# An antibody Fv against an acyl carrier protein

The target is an acyl carrier protein from Micromonosporaceae. Its site is mostly helical, mixing charged and polar side chains with leucines and valines, and extends into a short loop.

Target sequence: MPQETSAARLRALAAEVFEVQPEEVTDRASFYEDLGVDSLQKVELVVRIERQLGVKLTDDEAAGMRDIGDAFAVLRSRGLSVGP

Starting design: VH: QVQLVESGGGVVRPGRSLRLSCAASGFTFSKYSMNWVRQAPGKGLEWVAYISHNSLFIYYRDSVKGRFTISRDDSKNTLYLQMNSLRTEDTAVYYCARERPIYIFGSRRADVMDVWGLGTTVTVSS VL: DIVMTQSPLSLSVTPGEPASISCRSSQSLLGILNLNYLDWYLQKPGHSPQLLIYLASNRASGVPDRFSGSGSGTEYTLKISRVEAEDVGVYYCMQDLIFRLTFGQGTKLEIK

Structure prediction before any mutation:
């Protein structure tokens, strides 16, 4: 059974990959425009989300993920609990 | 130079507990995710548990979930596996293994178990 | 869990001849950017496992070029172009796409 995932853990993961502080990764902070993320860093995040959370994202979901809030929405659609 | 050494194996009766340790040396332990993998006598490899470098992500195979606890103490460069309510089917050699990230085109695309310990033997019998 | 199935489970090879080991997964191991998350390990007699191939076709450091991996999706192959005595042991495929990680049953390679 997949492990329950907290929003704080996912923000920490994103902050690590993007080399920013966790406080900067707000739900509406755009990866590309607000955080300065490039396409390689976004791909790395998707790979780590898939592996760590035991999910497979579609190409459309990965391409359309513009902020961490989009990531939470995808995970919730898979039935994963994204807590505080 | 890079080395993992397991200890804490032994012979115990079903229902008892053991704690395995994996001492790491020759690398910055706190930067690496770690796994336990076991091998029953005459059988194949079986992944047991994973812990990320920062302990935020922890996973278990179903058959040990709720009985085994993986943990790490970065100040002691040591990985642990607490094994409770042991069963005869837990009899195996237990290996710890370090994960190394693989970078392709400048981004992390995979993780591989590049360094393995020598193993410690756990025997659960009545 | 993703089930990994190897064939054959054992083989005997004359030194200098080729060997081929197959691995099939119960679901595709093709990940983002079309990378195949399949690794191969060798366990020599009396030793811990060692990495041979990662991402289906990339040789690990120090692995001789007589070892090659191929495949995509659900079917993968490890080939040894000319088997040497030091190649004896048990070969395992492993999926590394998602937790929980799973190994194939192993293929024992022996010298005739």
């Amino acid at each position: 059974m997949p492990q329950e995932t907290s929003a704080a853990r996912l923000r920490a993961l994103a902050a690590e990959v993007f080399e920013v502080q966790p406080e900067e990764v707000t739900d509406r902070a755009s990866f590309y425009e607000d955080l300065g993320v490039d396409s390689l860093q976004k791909v790395e995040l998707v790979v780590r989300i898939e592996r760590q959370l035991g999910v497979k994202l579609t190409d459309d979901e990965a391409a359309g993920m513009r902020d961490i809030g989009d990531a939470f929405a995808v995970l919730r659609s898979r039935g994963l609990s994204v807590g505080p | 130079q890079v080395q993992l050494v397991e200890s804490g194996g032994g012979v115990v009766r079903p229902g008892r507990s053991l704690r395995l340790s994996c001492a790491a040396s020759g690398f910055t332990f706190s930067k690496y995710s770690m796994n336990w993998v076991r091998q029953a006598p005459g059988k194949g490899l079986e992944w047991v548990a994973y812990i990320s470098h920062n302990s935020l992500f922890i996973y278990y195979r179903d058959s040990v979930k709720g009985r085994f606890t993986i943990s790490r103490d970065d100040s002691k460069n040591t990985l642990y596996l607490q094994m409770n309510s042991l069963r005869t089917e837990d009899t195996a050699v237990y290996y710890c293994a370090r994960e190394r990230p693989i970078y392709i085109f400048g981004s992390r695309r995979a993780d591989v178990m590049d360094v393995w310990g020598l193993g410690t033997t756990v025997t659960v019998s009545s | 869990d993703i089930v990994m199935t190897q064939s054959p489970l054992s083989l005997s090879v004359t030194p200098g001849e080729p060997a081929s080991i197959s691995c099939r997964s119960s679901q595709s191991l093709l990940g983002i950017l079309n990378l195949n998350y399949l690794d191969w390990y060798l366990q020599k007699p009396g030793h811990s496992p060692q990495l041979l191939i990662y991402l289906a076709s990339n040789r690990a450091s120090g692995v001789p070029d007589r070892f090659s991996g191929s495949g995509s999706g659900t079917e993968y192959t490890l080939k040894i172009s000319r088997v040497e005595a030091e190649d004896v042991g048990v070969y395992y495929c492993m999926q590394d796409l998602i937790f929980r990680l799973t190994f194939g049953q192993g293929t024992k390679l022996e010298i005739k």

All structures and binding outcomes here are computed predictions, not measurements. Numbering runs sequentially along each chain. Binder residues are marked VH or VL, and unmarked residues belong to the target. Each mutant is made from and compared with the current lead, initially the starting design.

## The loops around target R51 and Q52

What does VL G31R/D96N/F99N do to the starting design?

Result: It is expected to help, and becomes the current lead. VL N96 replaces a salt bridge to R51 with a hydrogen bond. VL N99 keeps the backbone hydrogen bond and packing with R51, gives up packing against Q52, and adds hydrogen bonds to both. VL R31 rests against K56 despite their like charges. Elsewhere, VH Y59, VH R109 and VH D111 lose packing. The new polar contacts may outweigh these costs, but no substitution is isolated.

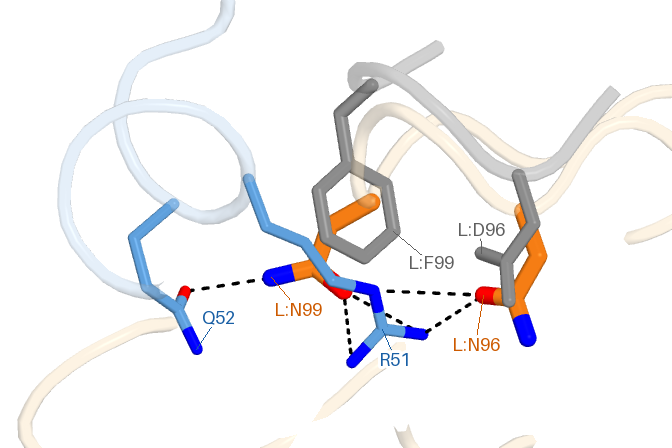
VL F99N/D96N beside target R51 and Q52, with old side chains gray, new ones orange and target residues blue. Only one of the repeated predictions is pictured each time, with dashes for its possible hydrogen bonds; the text counts only contacts that most of the models share.

How does VH S107Y with VL L33Y/N96R fare?

Result: This is expected to hurt badly. In the current lead, VH S107 hydrogen-bonds to the L40 backbone, VL L33 lies against V43, and VL N96 bonds to R51. The mutant cannot be placed reliably, so its contacts are unknown. The tyrosines may crowd the helix, and arginine may repel R51.

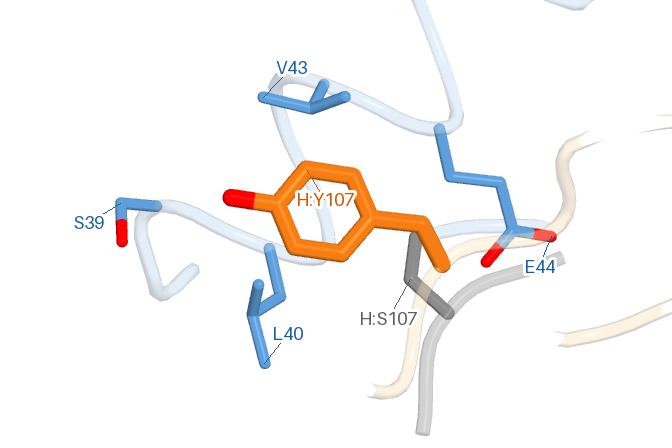
VH S107Y, overlaid on the earlier pose, with target S39, L40, V43 and E44.

What follows from VH F57L alone?

Result: The substitution is expected to hurt greatly. VH F57 packs against R9, L13 and Q52, spanning separate stretches of the target, and with leucine no dependable binding geometry emerges. Hydrophobicity alone seems insufficient: the broad, flat ring probably covers a surface that leucine cannot.

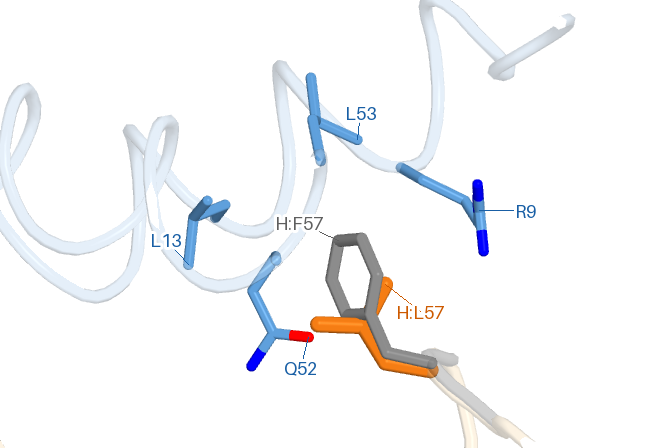
VH F57L on the earlier pose, near target R9, L13, Q52 and L53.

What about VH Y50L/F57K with VL R31H?

Result: Together they are expected to hurt severely, and the pose becomes uncertain. Leucine cannot make the hydrogen bond from VH Y50 to Q52, while lysine would replace the VH F57 ring with a positive charge near R9. Any effect of changing VL R31, beside K56, cannot be separated out.

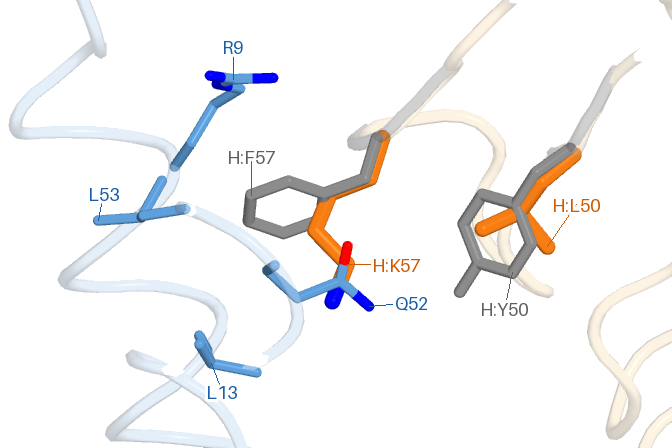
VH F57K/Y50L on the earlier pose, with target R9, L13, Q52 and L53.

## The third loops of VH and VL

How does the design respond to VH F105L/S107W/R108Q?

Result: The set is expected to hurt a great deal. VH F105 only grazes L40, but VH S107 bonds to its backbone and VH R108 lies along E44 and R48. No clear placement survives. Glutamine removes a like charge near R48, yet tryptophan's bulk or lost arginine packing may cost more.

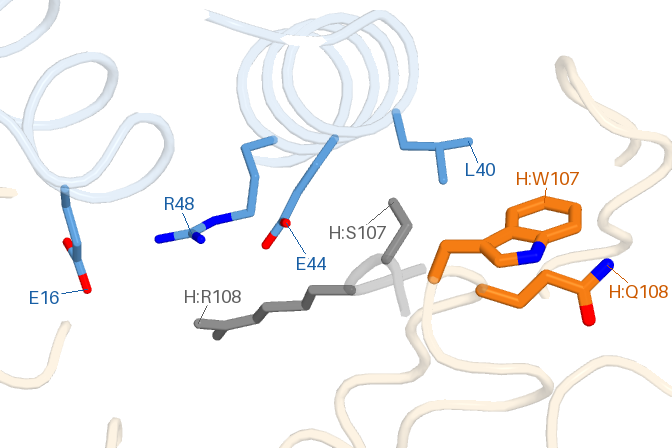
VH S107W/R108Q with target E16, L40, E44 and R48.

What is the effect of VL I98Q?

Result: It is expected to hurt. VL I98 sits against G54, whereas glutamine finds no lasting contact and the binder adopts a different pose. Glycine leaves the target backbone exposed, and a branched nonpolar side chain probably covers it better than a flexible polar one.

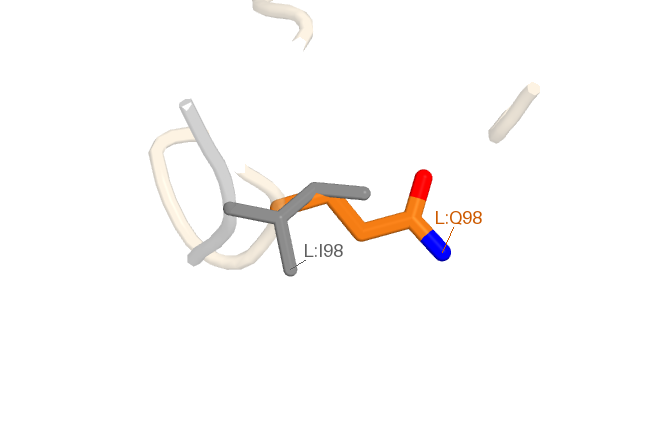
VL I98Q, with the old binder laid onto the new pose.

Does VL N96S/I98T/N99F help or hurt?

Result: It is expected to hurt heavily, leaving no trustworthy pose. The substitutions remove the amides that bond to R51 and Q52 and shrink the side chain on G54. Phenylalanine at VL 99 is accommodated in the starting design, so its altered neighbours may matter here.

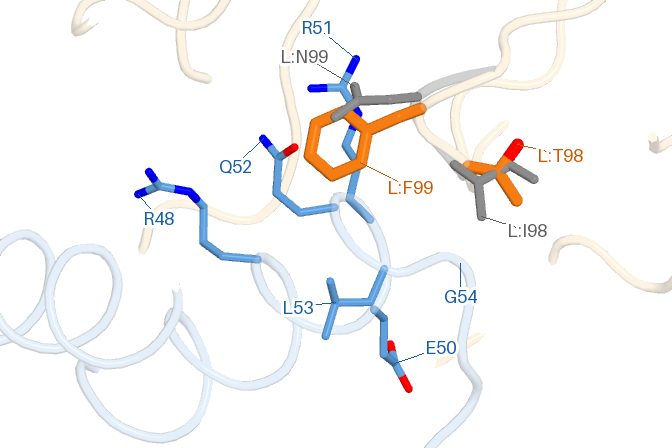
VL N99F/I98T on the earlier pose, with target R48, E50, R51, Q52, L53 and G54.

What happens with VL L97F?

Result: This single substitution is expected to hurt sharply. VL L97 only brushes E50 and R51, so its contacts do not explain why the mutant lacks a reliable pose. The larger ring might distort the loop that carries VL N96, VL I98 and VL N99.

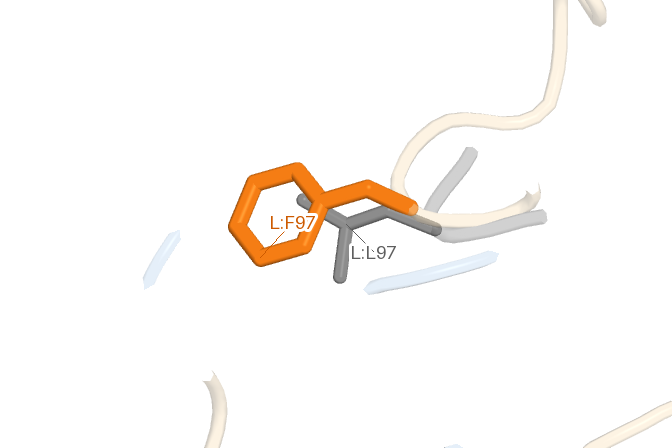
VL L97F, overlaid on the earlier pose.

How does VH Y59N/R108E with VL I98Q compare?

Result: The combination is expected to hurt greatly, and its contacts are unresolved. Asparagine is probably too short to keep the hydrogen bond from VH Y59 to the Q52 backbone, and glutamate at VH 108 would approach the like-charged E44. VL I98Q is already unfavorable alone.

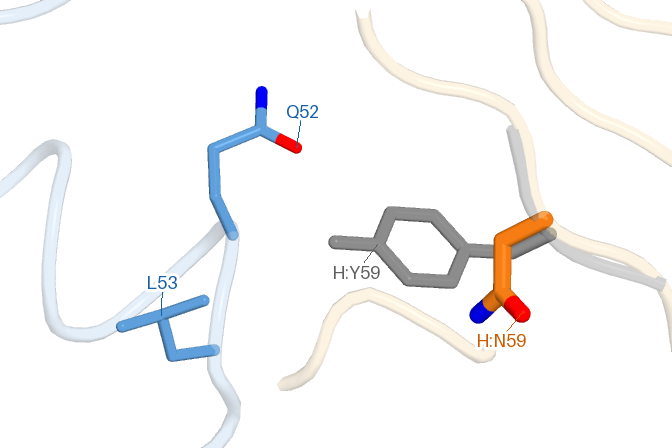
VH Y59N on the earlier pose, beside target Q52 and L53.

What comes of VH H53K with VL I98M/N99E?

Result: These are expected to hurt badly. They alter the hydrogen bond from VH H53 to E16, the packing on G54, and the bonds from VL N99 to R51 and Q52. Lysine near E16 and glutamate near R51 look complementary, but no convincing complex is predicted. Opposite charges presumably need suitable geometry too.

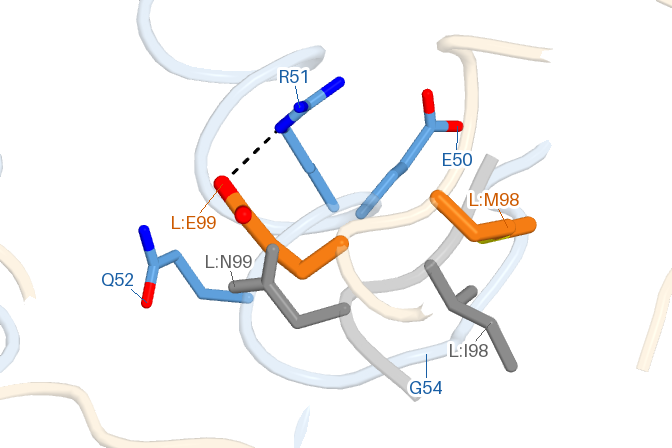
VL N99E/I98M with target E50, R51, Q52 and G54.

And VH R108K with VL I98E/N99Y?

Result: This mutant is expected to hurt severely, with no settled placement. Lysine keeps the charge of VH R108 but lacks its flat end, which may matter against E44 and R48. Meanwhile, a charge replaces the nonpolar cover on G54, and a large ring replaces the amide beside R51.

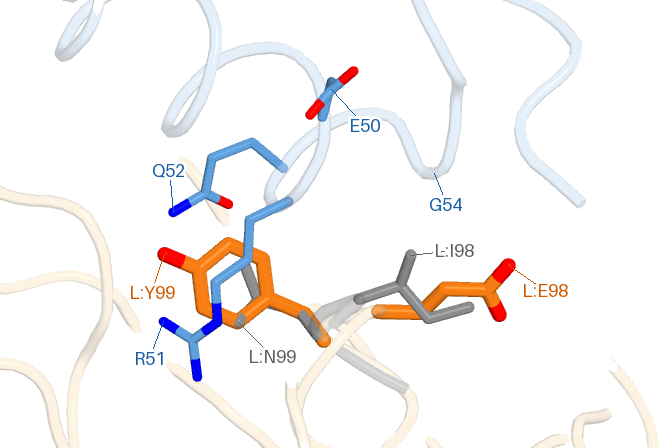
VL N99Y/I98E on the earlier pose, with target E50, R51, Q52 and G54.

## The flanks of the helical site

What does VH F57L do alongside VL N96I/N99P?

Result: The three are expected to hurt greatly, as VH F57L is alone, and the pose is again unclear. Isoleucine and proline cannot supply the side-chain hydrogen bonds that the asparagines make around R51, and proline may bend the loop. Their share of the loss is unknown.

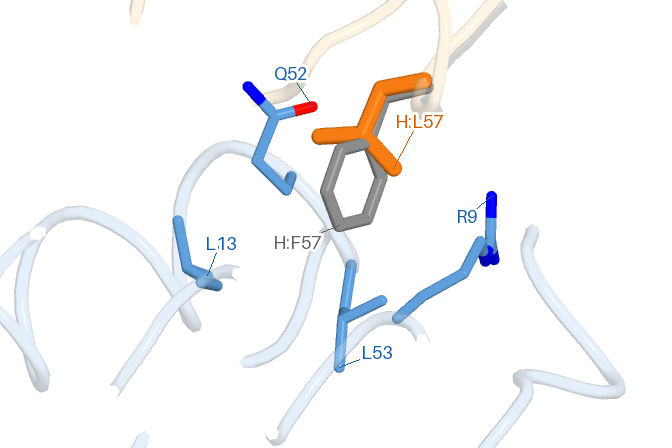
VH F57L, overlaid on the earlier pose, with target R9, L13, Q52 and L53.

How does VL I32Y/L33Q/N96W fare?

Result: It is expected to hurt heavily. In the current lead, VL I32 lightly touches V46 and V47, VL L33 packs against V43, and VL N96 bonds to R51. The new contacts cannot be assigned, but the valines plausibly prefer compact nonpolar partners, and tryptophan may crowd R51.

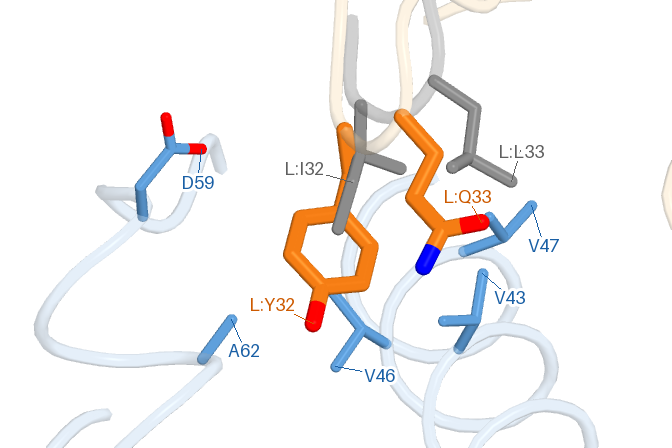
VL I32Y/L33Q with target V43, V46, V47, D59 and A62.

What is the outcome of VH Y50D/F57Y with VL R31K?

Result: The set is expected to hurt badly and yields no dependable pose. Aspartate probably cannot reach Q52 as VH Y50 does. Tyrosine keeps a ring at VH 57 but adds a hydroxyl near L13, and VL K31 retains a positive charge by K56. The blame cannot be divided.

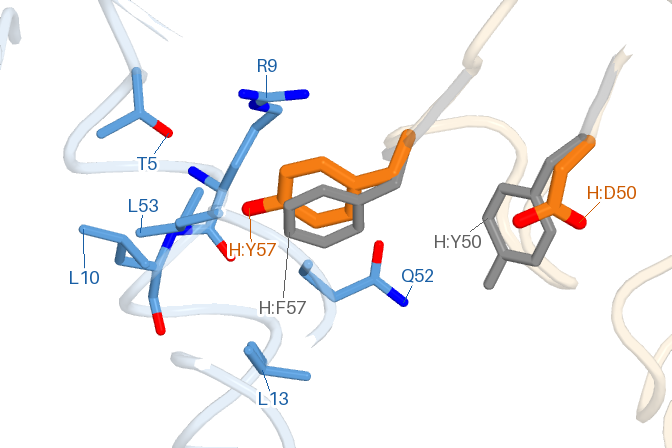
VH F57Y/Y50D on the earlier pose, with target T5, R9, L10, L13, Q52 and L53.

## Along the target from L40 to K56

What does VH S107G do?

Result: It is expected to help, and is carried forward in the current lead. Glycine gives up the serine's hydrogen bond to the L40 backbone and only grazes E44. However, VH R109 now bonds to the L40 backbone, and the VH R108 backbone bonds to E44. A smaller, more flexible residue may let the loop settle, consistent with the poor showing of mutants carrying tyrosine or tryptophan here.

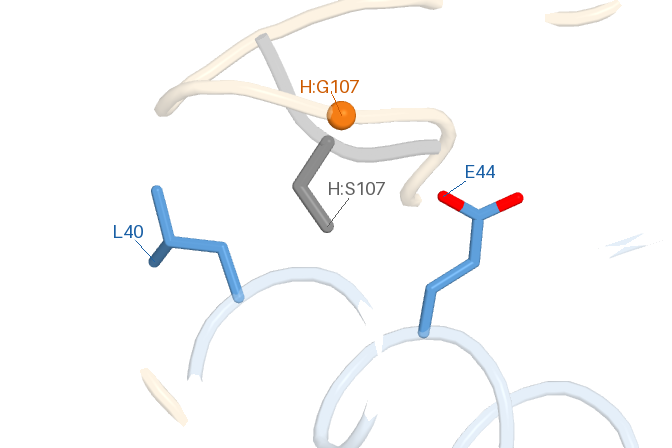
VH S107G with target L40 and E44.

How does VH Y50F compare with the current lead?

Result: Removing the hydroxyl is expected to hurt greatly. VH Y50 hydrogen-bonds to Q52, while phenylalanine makes only glancing contact. Since the ring is retained, the hydrogen bond is the likely reason tyrosine suits this position.

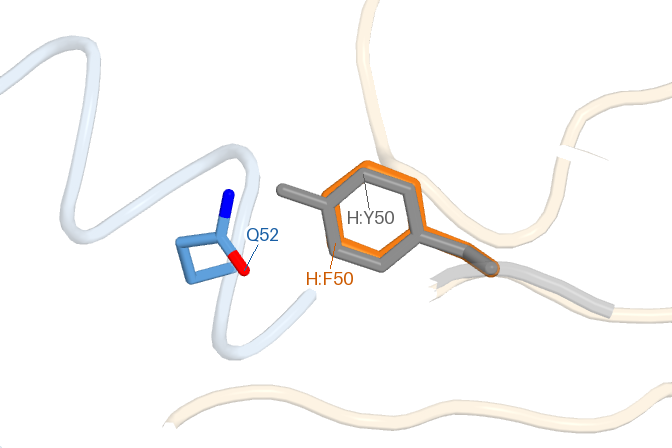
VH Y50F beside target Q52.

What about VH R108E by itself?

Result: The charge reversal is expected to hurt severely. Although close to R48, VH R108 forms a salt bridge with E16 in the current lead, besides packing on E44 and bonding to it through its backbone. With glutamate the binder has no reliable placement. Repulsion from E16 and E44 may outweigh any attraction to R48.

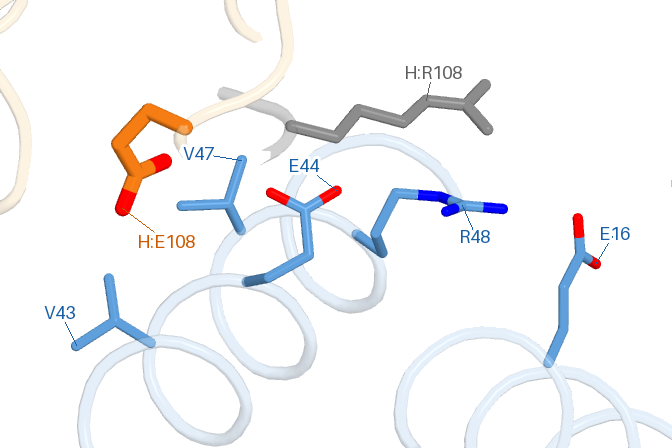
VH R108E with target E16, V43, E44, V47 and R48.

What follows from VL S28N/R31G/N99L?

Result: This mutant is expected to help, and becomes the current lead. VL L99 keeps the backbone hydrogen bond to R51 and packs against R51 and Q52, without the asparagine's side-chain bonds. VL N28 loses a backbone hydrogen bond to K56, and restoring VL G31 removes a salt bridge with E50. In exchange, the VL L30 backbone bonds to K56, VL I32 packs on V46, and VH Y50 packs on Q52. Closer packing may repay the lost polar contacts, though no single substitution can take the credit.

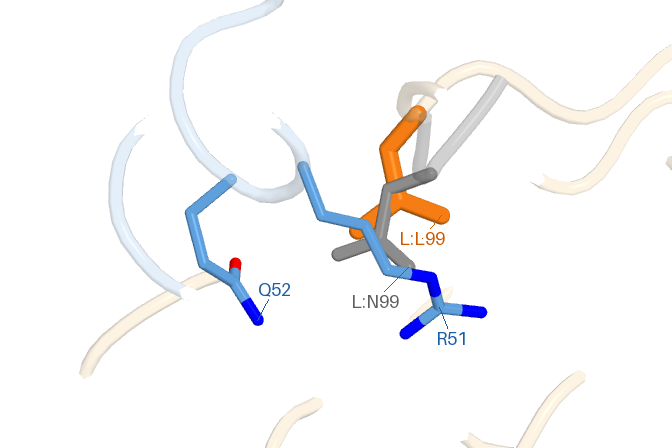
VL N99L with target R51 and Q52.

## The whole interface

The best design carries VH S107G and VL S28N/D96N/F99L relative to the start. Together these are expected to help greatly, and the predicted interface is moderately confident.

Final design: VH: QVQLVESGGGVVRPGRSLRLSCAASGFTFSKYSMNWVRQAPGKGLEWVAYISHNSLFIYYRDSVKGRFTISRDDSKNTLYLQMNSLRTEDTAVYYCARERPIYIFGGRRADVMDVWGLGTTVTVSS VL: DIVMTQSPLSLSVTPGEPASISCRSSQNLLGILNLNYLDWYLQKPGHSPQLLIYLASNRASGVPDRFSGSGSGTEYTLKISRVEAEDVGVYYCMQNLILRLTFGQGTKLEIK

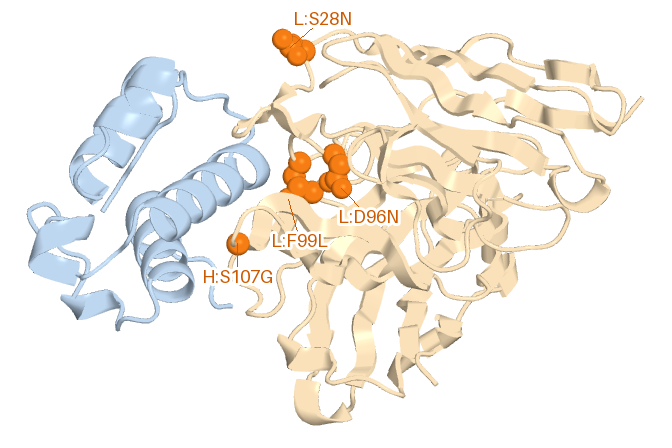
The final complex, with the target pale blue, the binder pale orange and side chains that differ from the start as orange spheres.

The predictions favor a binder that surrounds target R51 and Q52. R51 takes salt bridges from VH E99 and VH D111, a hydrogen bond from VL N96, and a backbone hydrogen bond from VL 99, where asparagine and leucine each appear in an improved mutant. Q52 takes hydrogen bonds from VH Y50 and, at its backbone, VH Y59. At the edges, VH H53 bonds to E16, while nonpolar VL I32 and VL L33 cover the valines.

Single substitutions give the firmest guidance. They favor a tyrosine hydroxyl at VH 50, a phenyl ring at VH 57, glycine at VH 107, arginine at VH 108, leucine at VL 97 and isoleucine against G54 at VL 98. The predictions disfavor trimming VH Y50 or VH F57, an acid at VH 108, a ring at VL 97 and a polar side chain at VL 98. Bulky residues at VH 107 and VL 96 also look best avoided, though that evidence comes only from combined substitutions.